Editing an antibody Fv against a SnoaL-like protein

The target is a SnoaL-like domain-containing protein from Cytophagales, and the sequence used may cover just one domain of it.

Target sequence: MTTFLTGCTFVVLNPIKKFKSTKTMKTAKEIVMNYMQEVWVNRRVDAIDRYISPQTFIQHNPNLDNGREALKQFLPYLFGTIMPQGSWEVKRVIAENDLVVVHSLAVAASGHRGTAVVDIFRVDDNQIVEHWDLSHEVPDTTRSGNPIV

Starting Fv: VH: EVQLVESGGGLVQPGGSLRLSCVASGLTFDNNHMSWVRQAPGKGLEWVSAIIEEYDATYYSDSVKGRFTISRDSSMNTLYLQMDSLRVEDTAVYFCARYVVLVTGGRPSSQPVILYWGQGTLVTVSS VL: QSVVTQPPSVSAAPGQKVTISCSGGSFSNGGNGVSWYQQLPGTAPKLLIYDNSKRPSGIPDRFSGSKSGTSATLDITGLQTGDEADYYCGTIDASRPGDVFGGGTKLTVL

Computed backbone of the complex, before any changes:
């Protein structure tokens, strides 16, 4: 019998022996990847409550207040008004200890070049507790010819 | 053909209440994004409130937050604005606005735009 | 909160061209399209331009729009007396929900 990690998929398993790995690295990465998939890719705003701490969510985006309720209020506006025909695609995910970095392409409408977004999350006690982001519009060209996403 | 018809405006004293209605016909979109926009006499357009029915989400400008409540009755195709604790500066023509995603050349708009406006209903707040 | 600025008035003779400007910090964010509205005296606004330069069905091509940097323009060519109206630009402020309108430009056709 085996046990599977909670919050990733719908599987009921018995406990399994884990090879030496840091709980923070694997758990933080899986939490943030599932959060990005459900909330940002699938636009399920109510799923925020499964991933973001109700007590602590320190927000460094200059346009949002602290707390998960501020994000829950903003996302329907983003998805319904700013990018109703848009998409969010996760490109790269890097984790170290309690920090997870997510590189994404956000497109407001079909045929638009979009915006490269880098999100940084801190995870504590299996919950997202802090967020930073930076963004850059996707240019027509780059000096090297390599895309920024 | 989309039509928006507002009603419920009138003369009211400061501190009073009014309920505006906007009856919509010809709506064909699942994501109903609607708002109220007002225009004080001789002034420009000011966004007041919006509702996005898909998410059951409501939004208010700072000037009306806590005093006005937007709501919708989808079965009656009616948008409401409950206005409480009215002030003289709330005097304006109130327009109902309907957002659509427009398609030109097979490419949808990057965001919904206000395509449909009602005729407006006048609210006068005066002692 | 962004401020969106328009000249208060412009005028030109029938048959001529006018340009109405609209500027604000929110235009530099890239993702937000600028819309233009015509409001004839005593009427509701009417959408002329969306996504900076696109015309909805029924709007003649003598109305055109563009955006560059923090500025957007509405050009009206072949002016007609029926073009006398107030013109508003509109967009979204990325820092908070809601539409932001310019203060409006009164066009007089002399």
């Amino acid at each position: 019998m085996t046990t599977f990690l909670t919050g990733c998929t719908f599987v009921v398993l018995n406990p399994i022996k884990k090879f030496k790995s840091t709980k923070t690295m694997k758990t933080a990465k899986e939490i943030v990847m599932n959060y990005m998939q459900e909330v940002w890719v699938n636009r399920r705003v109510d799923a925020i409550d499964r991933y973001i701490s109700p007590q602590t969510f320190i927000q460094h985006n200059p346009n949002l207040d602290n707390g998960r309720e501020a994000l829950k209020q903003f996302l329907p506006y983003l998805f319904g008004t700013i990018m109703p025909q848009g998409s969010w695609e996760v490109k790269r995910v890097i984790a170290e200890n309690d920090l997870v970095v997510v590189h994404s392409l956000a497109v407001a409408a079909s045929g638009h070049r979009g915006t490269a977004v880098v999100d940084i999350f801190r995870v504590d006690d299996n919950q997202i507790v802090e967020h930073w982001d930076l963004s850059h519009e996707v240019p027509d060209t780059t000096r090297s010819g390599n895309p920024i996403v | 053909e989309v039509q928006l018809v507002e009603s419920g405006g009138g003369l009211v004293q400061p501190g009073g209440s009014l309920r505006l209605s906007c009856v919509a016909s010809g709506l064909t979109f699942d994501n109903n994004h609607m708002s109220w926009v007002r225009q004080a006499p001789g002034k420009g357009l000011e966004w007041v409130s919006a509702i996005i029915e898909e998410y059951d989400a409501t939004y208010y400008s700072d000037s009306v937050k806590g005093r006005f409540t937007i709501s919708r009755d989808s079965s009656m195709n009616t948008l409401y604005l409950q206005m409480d604790s009215l002030r003289v500066e709330d005097t304006a023509v109130y327009f109902c606005a309907r957002y659509v995603v427009l398609v030109t050349g097979g490419r949808p708009s990057s965001q919904p735009v206000i395509l449909y406006w009602g005729q407006g209903t006048l609210v006068t707040v005066s002692s | 909160q962004s401020v969106v600025t328009q000249p208060p008035s412009v005028s030109a003779a029938p048959g001529q061209k006018v340009t109405i400007s609209c500027s604000g910090g929110s235009f530099s964010n890239g993702g937000n399209g600028v819309s233009w509205y015509q409001q004839l005296p005593g009427t509701a606004p009417k959408l002329l331009i969306y996504d900076n330069s696109k015309r909805p069905s029924g709007i003649p091509d003598r109305f055109s729009g563009s955006k560059s940097g923090t500025s957007a323009t509405l050009d009206i060519t072949g002016l007609q007396t029926g073009d006398e109206a107030d013109y508003y630009c509109g967009t979204i402020d990325a820092s908070r929900p809601g539409d932001v309108f310019g203060g409006g430009t009164k066009l007089t056709v002399l």

The site centered on a helical stretch from Q73 to I82, with V45 and the loop residues N63, A108 and H112 around it. Binder residues always carry VH or VL here, and residues without that prefix belong to the target. Numbering runs sequentially along each chain.

All structures and binding outcomes are predictions drawn from modeled interfaces, and none was measured. Each design was made from, and compared with, the best one up to that point, called the parent.

1. With VH Y59T, the Fv was predicted to bind far worse. In the parent, this CDR-H2 tyrosine lay against Q73 and Y77 and hydrogen bonded to the backbone of both. Threonine keeps a hydroxyl, but on a much shorter side chain that probably could neither reach that backbone nor cover the same surface. The variant had no reliable placement on the target, and the parent was kept.

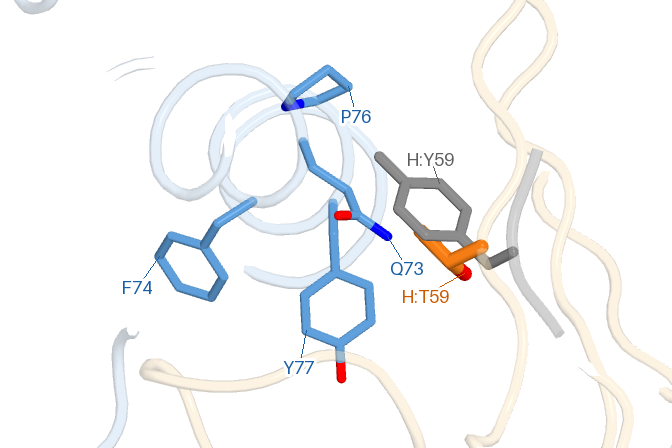
VH Y59T near Q73, F74, P76 and Y77, with the old side chain in gray, the new one in orange and target residues in blue. Only one of the repeated predictions is pictured each time, with dashes for its possible hydrogen bonds; some don't hold up in repeat predictions, and the text doesn't count them.

2. The modeled interaction between the target and the VH R107K/P112R variant benefited. Both edits were in CDR-H3. VH K107 only grazed the target's S110 and G111, as the arginine had. VH R112 kept the proline's packing on T81 and P84, and added a side-chain hydrogen bond to the G80 backbone and a backbone-to-backbone bond with T81. Arginine offers donors on both its side chain and its backbone, while proline has none. VH V101 also gained contact with P84, and VH I52 lost G80. The new bonds are a plausible explanation, but neither edit was tested alone. The pair was carried forward.

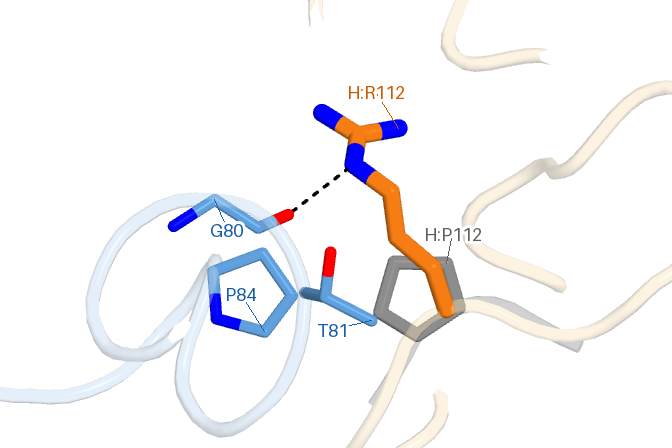
VH P112R beside G80, T81 and P84.

3. The binder was altered by VH Y55I, and its predicted grip loosened sharply. The CDR-H2 tyrosine had rested on V45, P76 and F79, a nonpolar patch well suited to a broad, flat ring. Isoleucine is hydrophobic too, but shorter and branched, so it probably could not span the patch. No dependable complex emerged, and the edit was dropped.

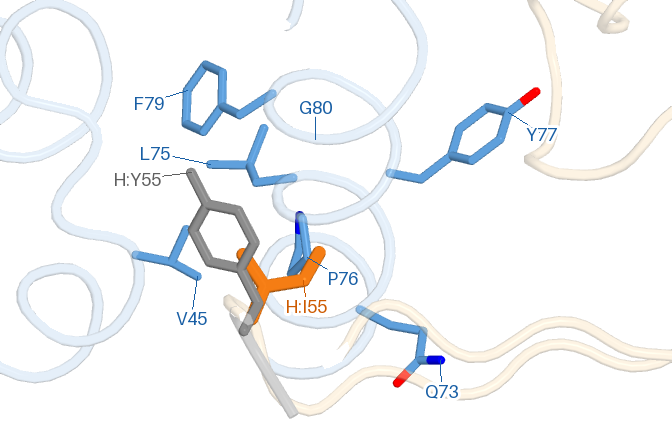
VH Y55I laid onto the parent's pose, with V45, Q73 and L75 through G80.

4. VH Y59V appeared strongly unfavorable to predicted binding. Valine has roughly the shape of threonine without the hydroxyl, and it likewise left the Fv's position uncertain. Making a short side chain nonpolar apparently did not replace the tyrosine's reach to Q73 and Y77. The parent stayed.

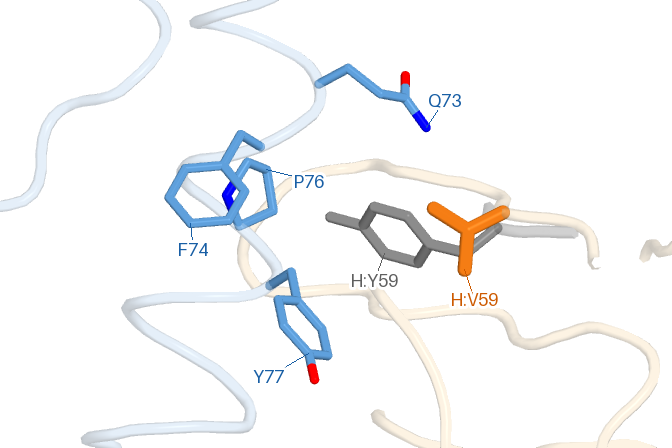
VH Y59V laid onto the parent's pose, with Q73, F74, P76 and Y77.

5. When VL S95D was made, the Fv was expected to bind worse. The CDR-L3 serine had sat against N63, whereas the aspartate made no consistent target contact and the Fv docked differently. A carboxylate is costly to pull out of water without a good partner, which may have mattered, but the changed pose makes a local explanation uncertain. The edit was not kept.

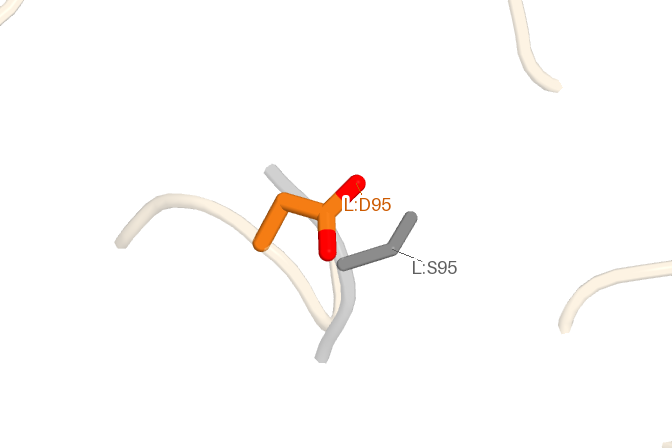
VL S95D, with the old binder laid onto the new pose and no target residue close enough to draw.

6. The predicted interaction suffered in the VH Y59M variant. Methionine still packed on Y77, but lost the tyrosine's contact with Q73 and its hydrogen bonds. The backbone bond from VH T58 to Q73 went too, as did the packing of VH P108 on Q85. The setback was milder than with threonine or valine, which suggests that a long nonpolar side chain could do part of the tyrosine's job. The parent was retained.

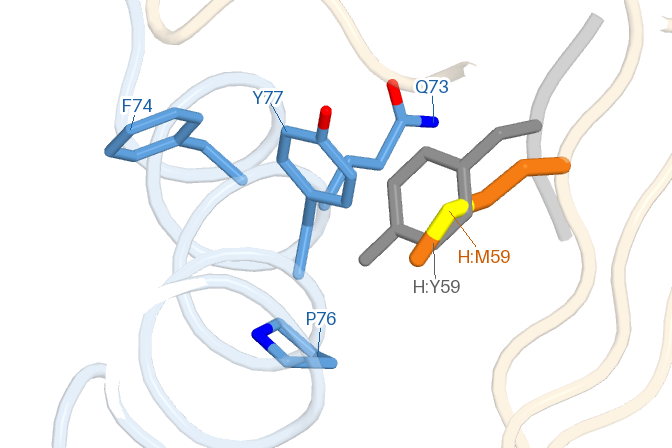
VH Y59M beside Q73, F74, P76 and Y77.

7. CDR-H3 was altered by VH S110P, which weakened the modeled hold on the target. The serine had only brushed I82, M83, P84, A108, A109 and H112, while proline settled against A108 and A109. The backbones of VH T104 and VH K107 gained hydrogen bonds to H112, and that of VH G106 gained one to R113. In exchange, VH T58 lost its bond to Q73, VH P108 left Q85 and VH Q111 left I82. Proline's rigid ring may have reshaped the loop so that the new contacts cost more than they returned. The edit was discarded.

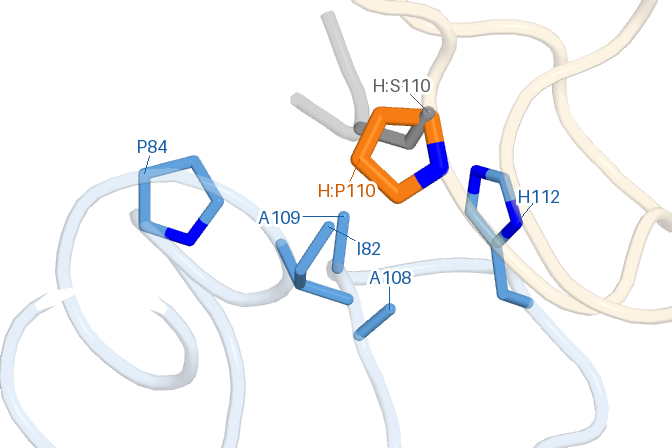
VH S110P among I82, P84, A108, A109 and H112.

8. Placed in the parent, VH S110A seemed favorable to predicted binding. Alanine made the same glancing contacts as serine, so the contacts alone do not explain the gain. One possibility is that shedding a hydroxyl suited these largely nonpolar surroundings, without the backbone restriction that proline imposed. This design became the parent.

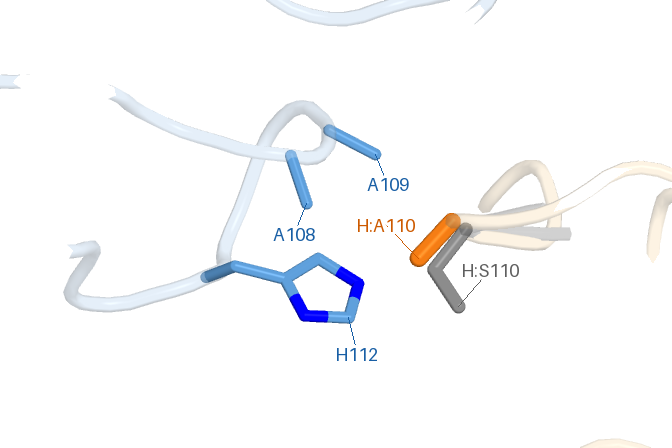
VH S110A near A108, A109 and H112.

9. With VH H33R/VL I92L, binding was predicted to be far worse. In the parent, VH H33 in CDR-H1 lightly touched G80 and T81, and VL I92 in CDR-L3 packed on T81 and I82. The variant could not be placed with confidence. A long, charged arginine might have crowded the helix, or leucine's different branching might have spoiled the fit, but the two effects cannot be separated. Neither edit was kept.

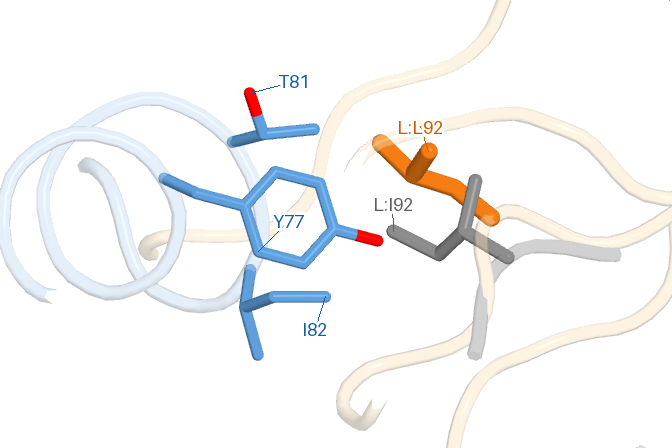
VL I92L laid onto the parent's pose, with Y77, T81 and I82.

10. The computed interaction improved in the VL A94I variant. The CDR-L3 alanine had packed on I82, while isoleucine made lighter contact over a wider area covering N63, F74 and I82. VH P108 gained a backbone hydrogen bond to H112, and the backbone bond to Y77 passed from VL R96 to VL G98. A larger hydrophobic group may have suited the space by F74 and I82, although with such light contact the nearby adjustments could matter as much. The edit was carried forward.

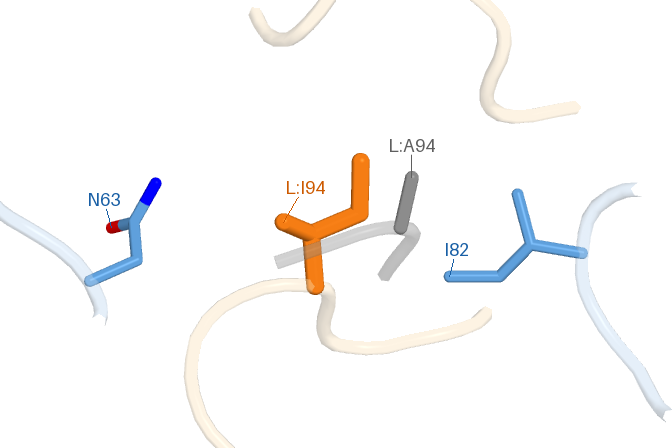
VL A94I near N63 and I82.

11. The binder was changed by VL P97E, and its expected grip became much weaker. The proline had packed on Y77, a good match of a nonpolar ring with an aromatic one. Glutamate brings a charge and frees the backbone, so it probably both removed that packing and loosened CDR-L3. The modeled complex was unreliable, and the parent stayed.

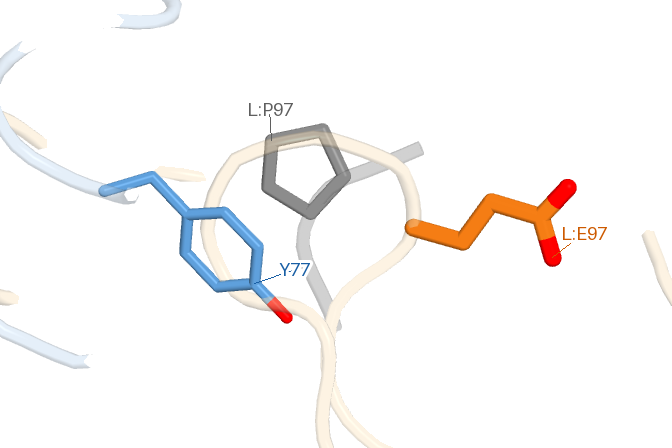
VL P97E laid onto the parent's pose, next to Y77.

12. VH Y59Q looked highly unfavorable to predicted binding, and no trustworthy pose was found. Glutamine is about as long as methionine and can hydrogen bond, yet methionine had at least stayed on Y77 in an earlier parent. Length and a polar tip thus seemed insufficient without a substantial nonpolar surface to lay against the helix. The edit was dropped.

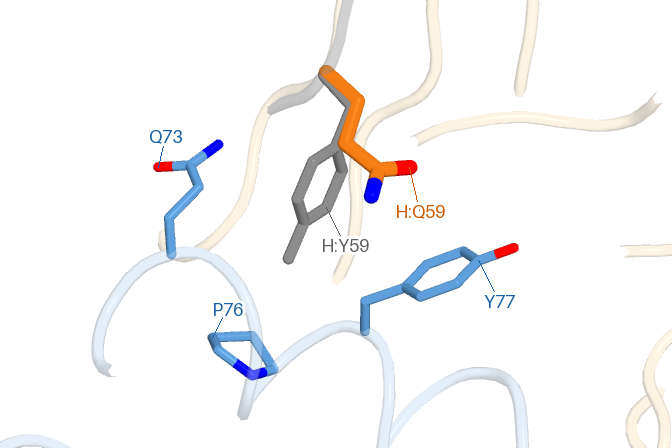
VH Y59Q laid onto the parent's pose, with Q73, P76 and Y77.

13. Once VL G98S was made, the Fv was predicted to bind better. The glycine's backbone had hydrogen bonded to Y77, whereas serine had no lasting target contact, and the pose shifted. VH N32 gained a hydrogen bond to the G80 backbone, VH H33 packed on Y77, and VH I52 packed on P76. Meanwhile VH T58 lost its bond to Q73, and VH Y59 lost both its bond and its packing with Y77. The benefit therefore appeared indirect, perhaps because a less flexible CDR-L3 reseated the Fv on the helix. This became the parent.

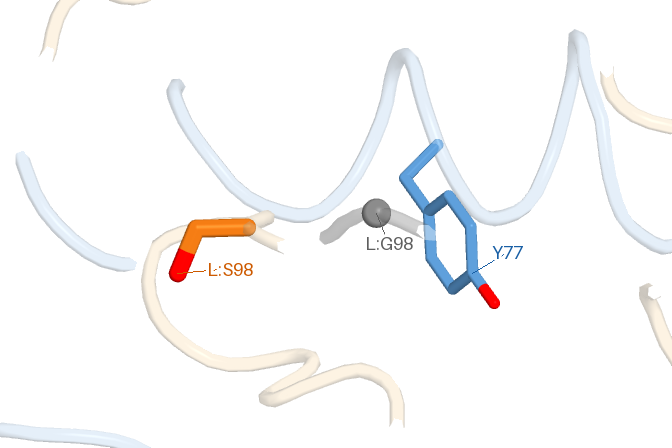
VL G98S near Y77.

14. VL P97E was made again in the new parent, and the predicted interaction suffered badly. The proline had still been packing on Y77 after the shift, and glutamate again left the docking unresolved. The same result in both backgrounds supports a real preference for proline over glutamate here. The parent was kept.

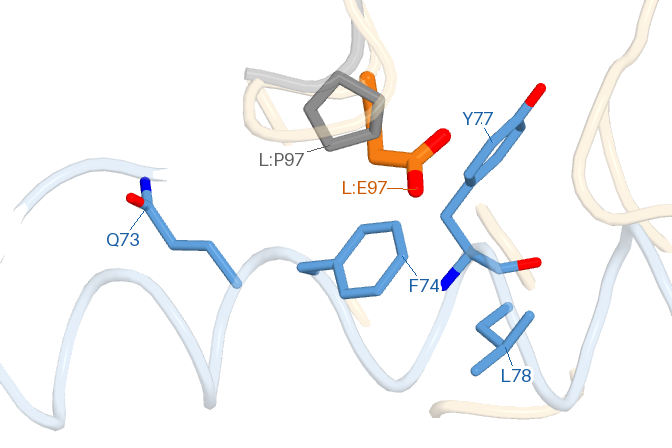
VL P97E laid onto the parent's pose, with Q73, F74, Y77 and L78.

The best design overall was design 13, carrying VH R107K/S110A/P112R and VL A94I/G98S. It had a confidently modeled interface and was predicted to bind far better than the starting Fv.

Final Fv: VH: EVQLVESGGGLVQPGGSLRLSCVASGLTFDNNHMSWVRQAPGKGLEWVSAIIEEYDATYYSDSVKGRFTISRDSSMNTLYLQMDSLRVEDTAVYFCARYVVLVTGGKPSAQRVILYWGQGTLVTVSS VL: QSVVTQPPSVSAAPGQKVTISCSGGSFSNGGNGVSWYQQLPGTAPKLLIYDNSKRPSGIPDRFSGSKSGTSATLDITGLQTGDEADYYCGTIDISRPSDVFGGGTKLTVL

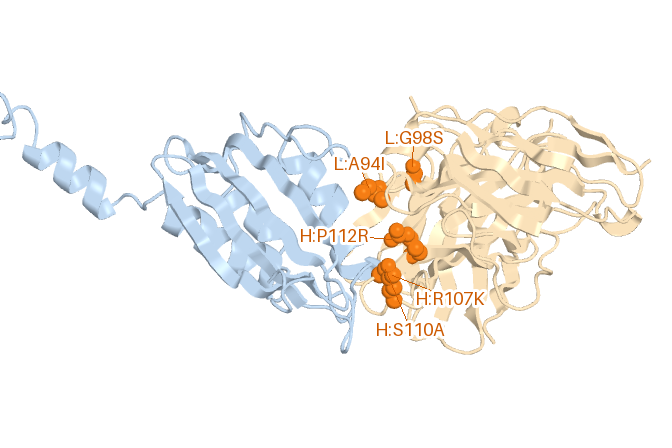
The final complex, with the target in pale blue, the binder in pale orange and side chains that differ from the start as orange spheres.

For this target, the predictions favored a binder that covers the Q73 to I82 helix with aromatic and nonpolar side chains and hydrogen bonds to its backbone. Tyrosine was preferred at VH 55, over V45, P76 and F79, and at VH 59, against Q73. Y77 was the hub of the final interface, surrounded by VH H33, VH I52, VL I92, VL I94 and VL P97. Of these, VL 97 favored proline, and VL 94 favored isoleucine over alanine. VH N32 and VH H33 supplied hydrogen bonds to G80 and T81, while CDR-H3 leaned on T81, A108 and H112.

Away from the main contacts, the predictions favored alanine at VH 110 and serine at VL 98. VH K107 and VH R112 were supported only as a pair, and neither was a main contact in the final pose. The changes to avoid, by these predictions, were smaller non-aromatic replacements for either tyrosine, acidic residues at VL 95 or VL 97, proline at VH 110, and the combination VH H33R/VL I92L.